# A minibinder against an FMN-binding protein

A phenylalanine at the end of a short helix, near a methionine and a group of strands, marked the site I want to show you. The target was a pyridoxamine 5'-phosphate oxidase-like FMN-binding protein from Micrococcaceae, and the binder was a helical miniprotein of 64 residues. Every structure and binding outcome here was predicted by computer, not measured.

The target: MANEEVHKVIEMINDVRIGMFTTHGKDGLLSRPLTVMDVEEDGDMWFFSPADSEIVREVKTHGEVNVAFAGNKKWVSVSGRGTVVYEVEKKRELWNSMVETFAPEGPDSLATVLLHVESESAEYWENPGGAATLVASWIKQKVTGKGAAPGDSNTVEL

The starting binder: SLLQRFFELNKLFVEKNGIEDVSKLFDKKGLSEEERKELAAKLRAFYESYGVDPKEFWRANFGR

A model of the two together, with the target as the first chain:
């Protein structure tokens, strides 16, 4: 039953695909659009980024991140921890025609790295057909061994 | 906006090339490596024909 909320969030993220990825910059929070490449069953997310980008430097310095997806009457906010991943085999696994278009050096090049978001919590809103109000809800129960139980009316840790 | 143009170009590209939809451009398992590279080359040429350099666009908009 808790997995239904996680599946809903995953479905919504895959529908929107581009999220505003927020990091701690030098002078405050900074956001930019990134396309999600994969969303795991537990809500963890994968993104590609240029290795020499500000987002990579910022994630390495401060791992707390948020990714917000805003689509047609759908909104998701995911909070978690980001890490930079250099493993070529993982890059090859997630590689696709869109990424190849932007990064023609290919998955073996050091020019492109992965960002992994360990999703810790999320909230989502929908405006289901004809309804005027946004519905806020919860995200999957965290299964990392912390033993947290979901709250019925509050954000659930992912 | 540049994001709207990006979305519009992607839709136009898949329509002109007989591709079912934009999601096919992100398939990890539906294409061979050779097919993926061929599709990427077509997509790059398409963006360039509209004055968009995809590498520069990515770094300026998605990689900041």

That phenylalanine was the target's Phe102, and the binder initially met it with Phe6, Pro54 and Trp58. Binder helices 2 and 3 lay along the target's Ser97, Met98 and Thr101. Each variant was compared with the reference, meaning the best design so far. Residues are the binder's unless I assign them to the target.

## Helix 4 and its neighbors

Set against the starting design, L43F+R44I+R64N was predicted to bind far more weakly. Leu43 had rested on the target's Met98 and Thr101, Arg44 had hydrogen-bonded to that threonine's backbone, and the Arg64 backbone had bonded to target Arg32 and Ile55. The variant could not be placed reliably, so I had no new contacts to explain the drop.

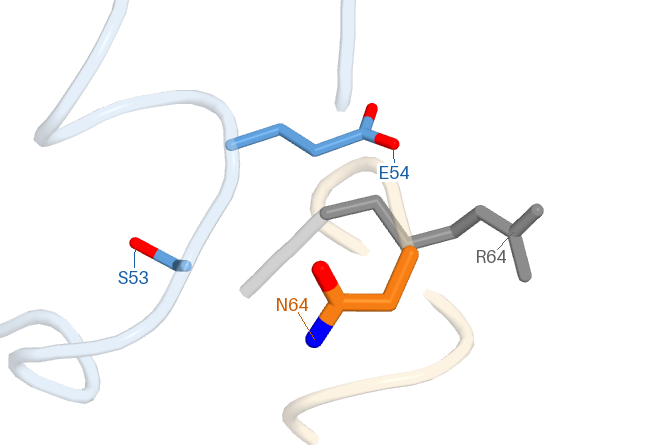
R64N laid onto the earlier pose near target Ser53 and Glu54, with the old side chain gray, the new one orange and target residues blue. In every panel, a dashed line is a polar contact in that particular model; the description keeps to bonds found in a majority of the models.

Introduced into helix 4, A60L+F62L gave a much lower computed affinity. Position 60 made no lasting contact before or after, while position 62 moved from the target's Pro33 to its Leu34, Pro50 and Ile55. Elsewhere, Lys28 lost its salt bridge to target Asp38. I could not blame either mutation alone.

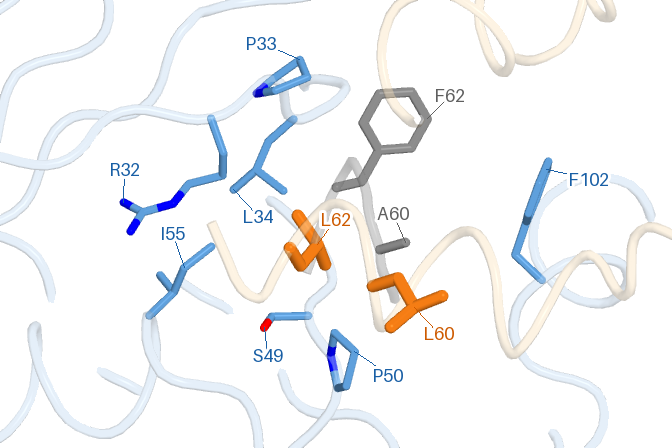
A60L+F62L, with target Pro33, Leu34, Pro50 and Ile55.

For W58R+A60L, the predicted affinity fell into the weaker class. Trp58 had spread across the target's Phe48, Ser49, Pro50, Phe102 and Ala103; arginine kept only Phe102, adding a hydrogen bond to its backbone. Leu60 reached target Pro33, which Leu3 left.

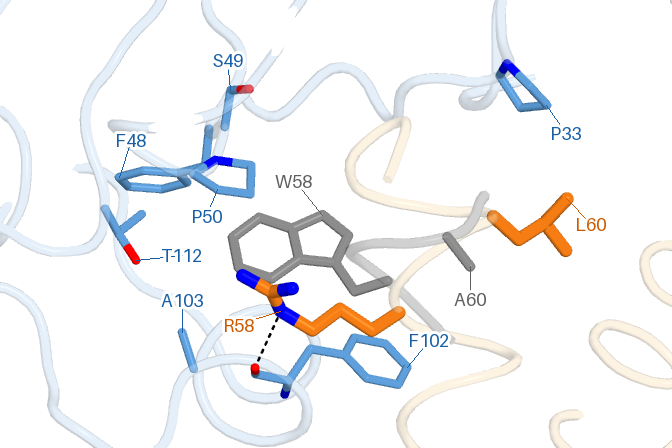
W58R+A60L, with target Pro33, Phe48, Pro50 and Phe102.

My reading of the prediction was that E48K+W58R+N61V strengthened binding, and it became the reference. Arg58 behaved as in the previous variant, and Lys48 made no stable contact. Whereas Asn61 had only grazed the target's Arg32 and Pro33, Val61 packed against its Met98 and Phe102, and the backbone at positions 60 and 61 hydrogen-bonded to its Thr35. A nonpolar valine plausibly suited that greasy patch, although it was never tested alone.

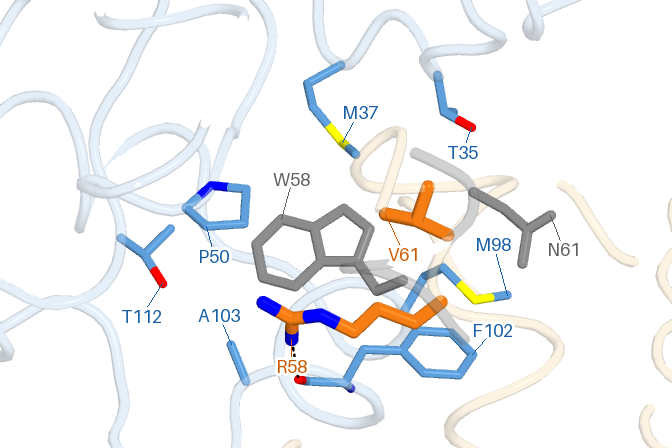
W58R+N61V, with target Thr35, Met98 and Phe102.

## Helices 2 and 3

Compared with this new reference, L39T+Y47K was far inferior in modelled binding. Thr39 still touched target Ser97, but Lys47 gave up the tyrosine's packing against target Phe102, and the backbone bonds to target Thr35 disappeared. A charged chain may have been a poor substitute for a ring there.

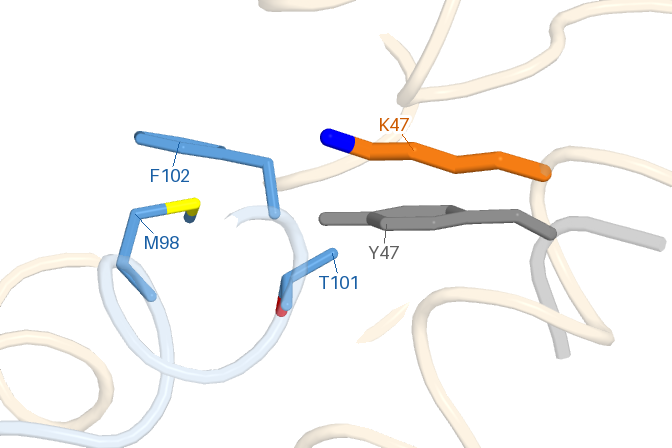
Y47K, with target Met98, Thr101 and Phe102.

With N10D+F26Y+A40G in place, expected affinity was severely compromised. Position 10 still only brushed target Met98, and Tyr26 kept the old ring's contacts while adding a backbone bond to target Asn96. Gly40 traded alanine's packing against target Glu100 and Thr101 for a backbone bond to the latter, and the Lys28 salt bridge broke. Glycine tends to loosen helices, which may have contributed.

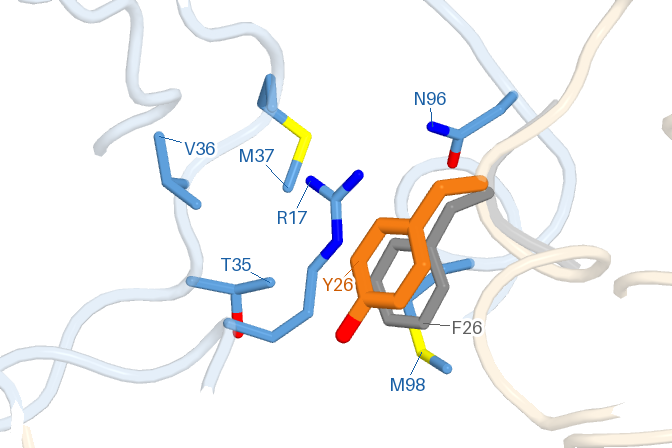
F26Y, with target Arg17, Thr35, Asn96 and Met98.

The computed verdict on F26Y+K28E was reduced affinity. Tyr26 again sat against the target's Arg17, Thr35 and Met98. Lys28 had paired with the target's Asp38 and leaned on its Leu94; glutamate turned instead to its Asn96 and Ser97, hydrogen-bonding to the serine. I suspected the charge reversal, but could not rule out the tyrosine.

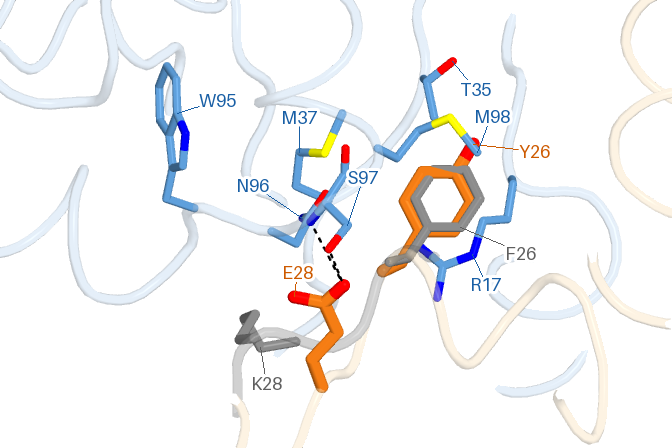
F26Y+K28E, with target Thr35, Asn96, Ser97 and Met98.

## Around the target's Ile18 and its Met98 helix

I took from the prediction that L3I left binding about the same, so the reference stayed. Leucine had skimmed the target's Ile18, whereas isoleucine settled against both that residue and target Pro33. The extra packing brought no evident benefit.

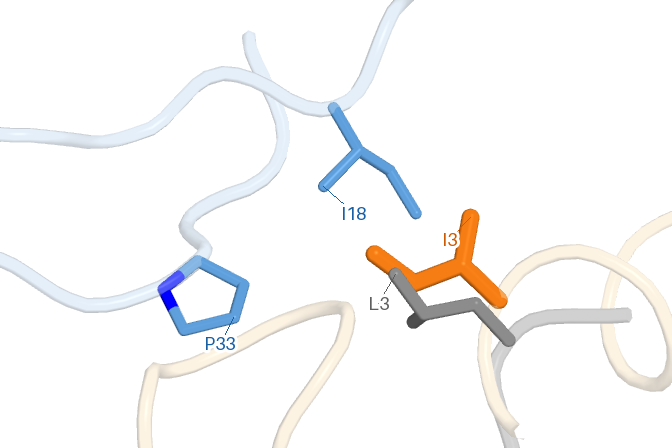
L3I, with target Ile18 and Pro33.

Next to the reference, N10F+F57A showed inferior predicted binding. Phe10 packed against target Met98, which asparagine had scarcely reached, but Ala57 lost the old ring's contact with target Phe102. The binder shifted, and Phe6 and Phe7 came off target Ile18. The added ring apparently did not make up for these losses.

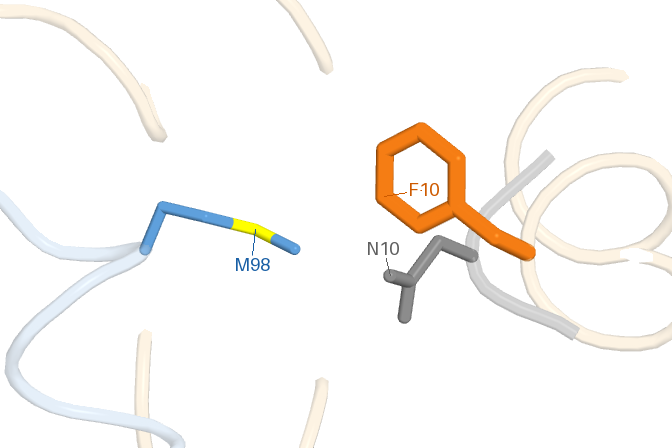
N10F beside target Met98, with the old binder laid onto the new pose.

Placed in helix 4, P54K roughly conserved the modelled affinity and was not kept. Lysine lay against target Phe102, where proline had made only glancing contact, while Arg58 lost its bond to that residue's backbone. The two effects may have cancelled.

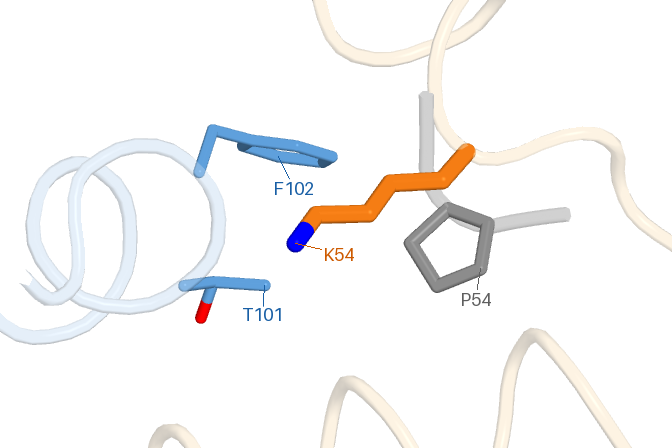
P54K, with target Thr101 and Phe102.

R36S belonged among the variants with sharply reduced predicted affinity. Arg36, in helix 3, had packed against target Asn96; serine merely grazed target Ser97 and Glu100. This mutation came alone, so I inferred that arginine's reach mattered, though so small a contact change hardly explained so large a drop.

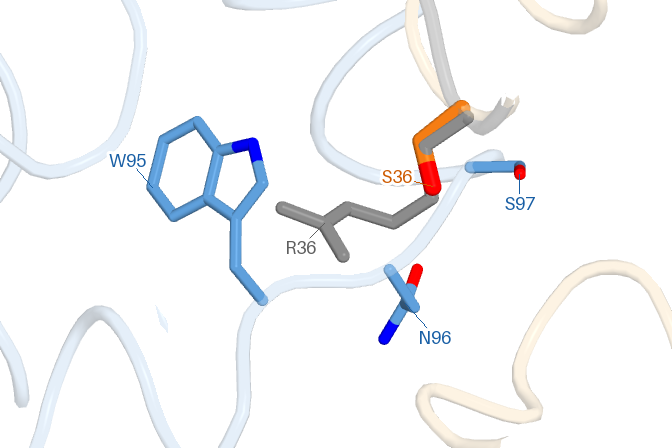
R36S, with target Trp95, Asn96 and Ser97.

The calculation suggested that F26W+A40S+G63N weakened binding greatly. Trp26 exchanged the target's Arg17 for its Met37, and Ser40 hydrogen-bonded to its Thr101. Asn63 touched target Arg32 but lost glycine's backbone bond to target Pro33, and the bonds from positions 60 and 61 to target Thr35 went too. Those backbone losses may have outweighed the gains.

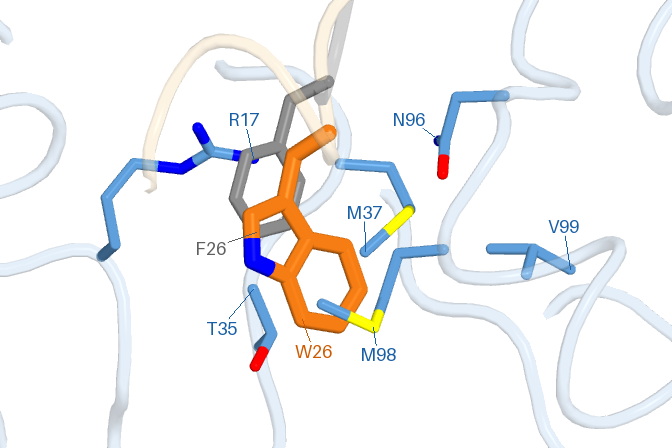
F26W, with target Arg17, Thr35, Met37 and Met98.

## The target's strands at Pro33 and Pro50

Weighed against the reference, F62H was computed to bind less well. Phe62 had nestled among the target's Phe48, Pro50, Val99, Phe102 and Ala103, whereas histidine touched only its Leu34 and Pro50. The more polar ring probably fitted these nonpolar surroundings poorly.

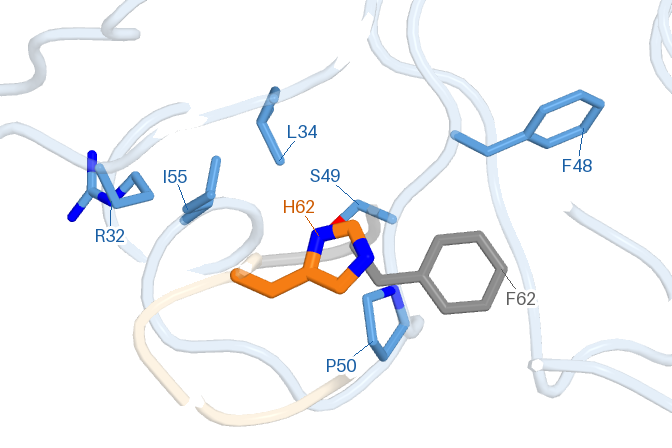
F62H near target Leu34, Phe48 and Pro50, with the old binder laid onto the new pose.

Introduced by itself, A60L improved the predicted affinity and was carried forward. Alanine had offered only a backbone bond to target Thr35. Leucine kept it, added backbone-to-backbone pairing with that residue, and covered target Pro33, while the Phe62 backbone gained a bond to target Ser49. You saw this mutation in two losing variants earlier; it may have needed Val61 beside it, or been masked by its companions.

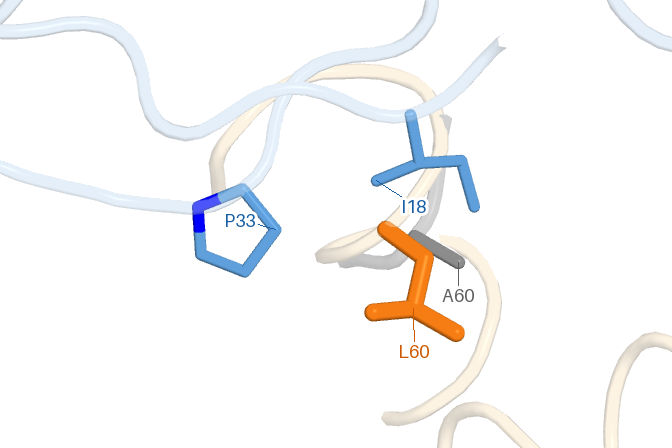
A60L, with target Ile18 and Pro33.

For F7Y+F62L, the modelled affinity was classed as improved, and this variant became the reference. Tyr7 stayed against target Ile18, and its hydroxyl bonded to the backbone of target Val16. Leu62 covered less surface than phenylalanine, but retained the target's Phe48 and Phe102 and the bond to its Ser49. The new hydrogen bond was a plausible source of the gain, although neither mutation was isolated.

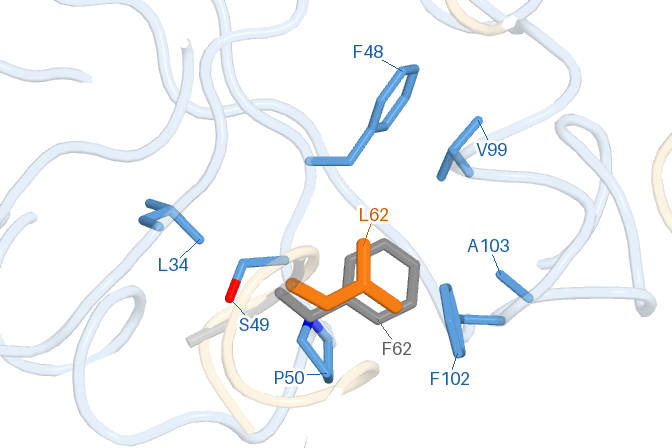
F62L, with target Phe48, Ser49 and Phe102.

As I read the prediction, G63I weakened binding severely. Isoleucine packed against the target's Arg32, Leu34 and Ile55, which glycine had only brushed. Farther off, Arg36 left target Trp95 and Ser97, and Tyr47 left target Thr101. A bulky, branched residue in this loop may have disturbed how the whole binder sat.

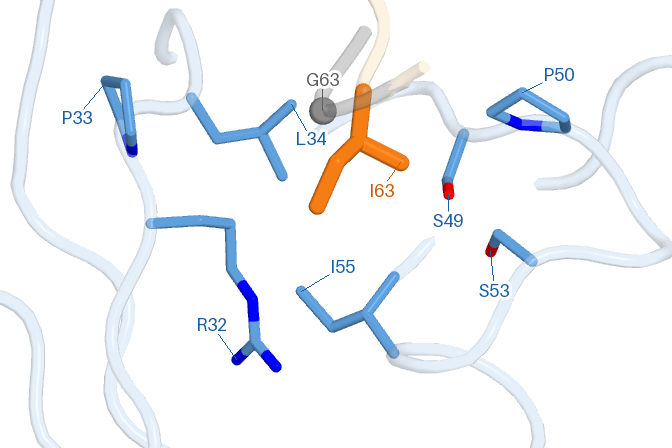
G63I, with target Arg32, Leu34 and Ile55.

## The whole interface

The best design carried F7Y+E48K+W58R+A60L+N61V+F62L. It was predicted to bind far better than the starting design, with a confidently modelled interface.

Its sequence: SLLQRFYELNKLFVEKNGIEDVSKLFDKKGLSEEERKELAAKLRAFYKSYGVDPKEFRRLVLGR

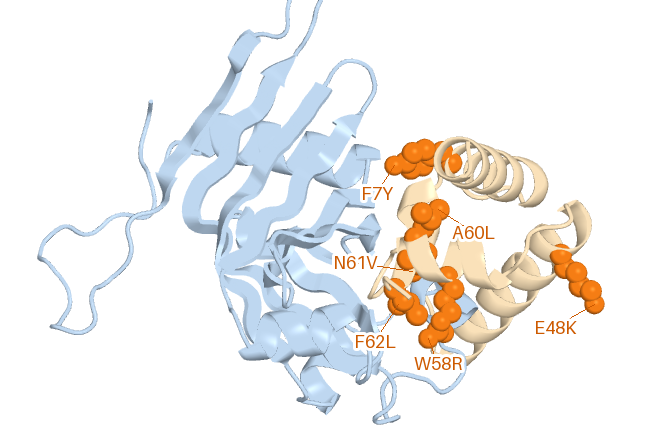
The final complex, with the target pale blue, the binder pale orange and side chains that differ from the start as orange spheres.

So what did this target want? The predictions favored nonpolar cover for its Met98 and Phe102, supplied by the binder's Phe6, Phe26, Leu43, Tyr47, Phe57 and Val61. They favored leucine and valine at positions 60 and 61, with their backbone paired to target Thr35, and a hydrophobic residue at 62 facing target Phe48. Around that core, the preferred design had Tyr7 and Arg58 bonding to the target's backbone, a positive Lys28 opposite target Asp38, and a long Arg36 along target Asn96.

The predictions disfavored serine at 36, histidine at 62 and isoleucine in place of Gly63, each tested alone. Less certainly, because other mutations came along, they argued against an acid at 28, larger rings at 26, glycine at 40, and removing the rings at 47 or 57. Added contacts were no guarantee of better predicted binding, especially when established ones were lost elsewhere.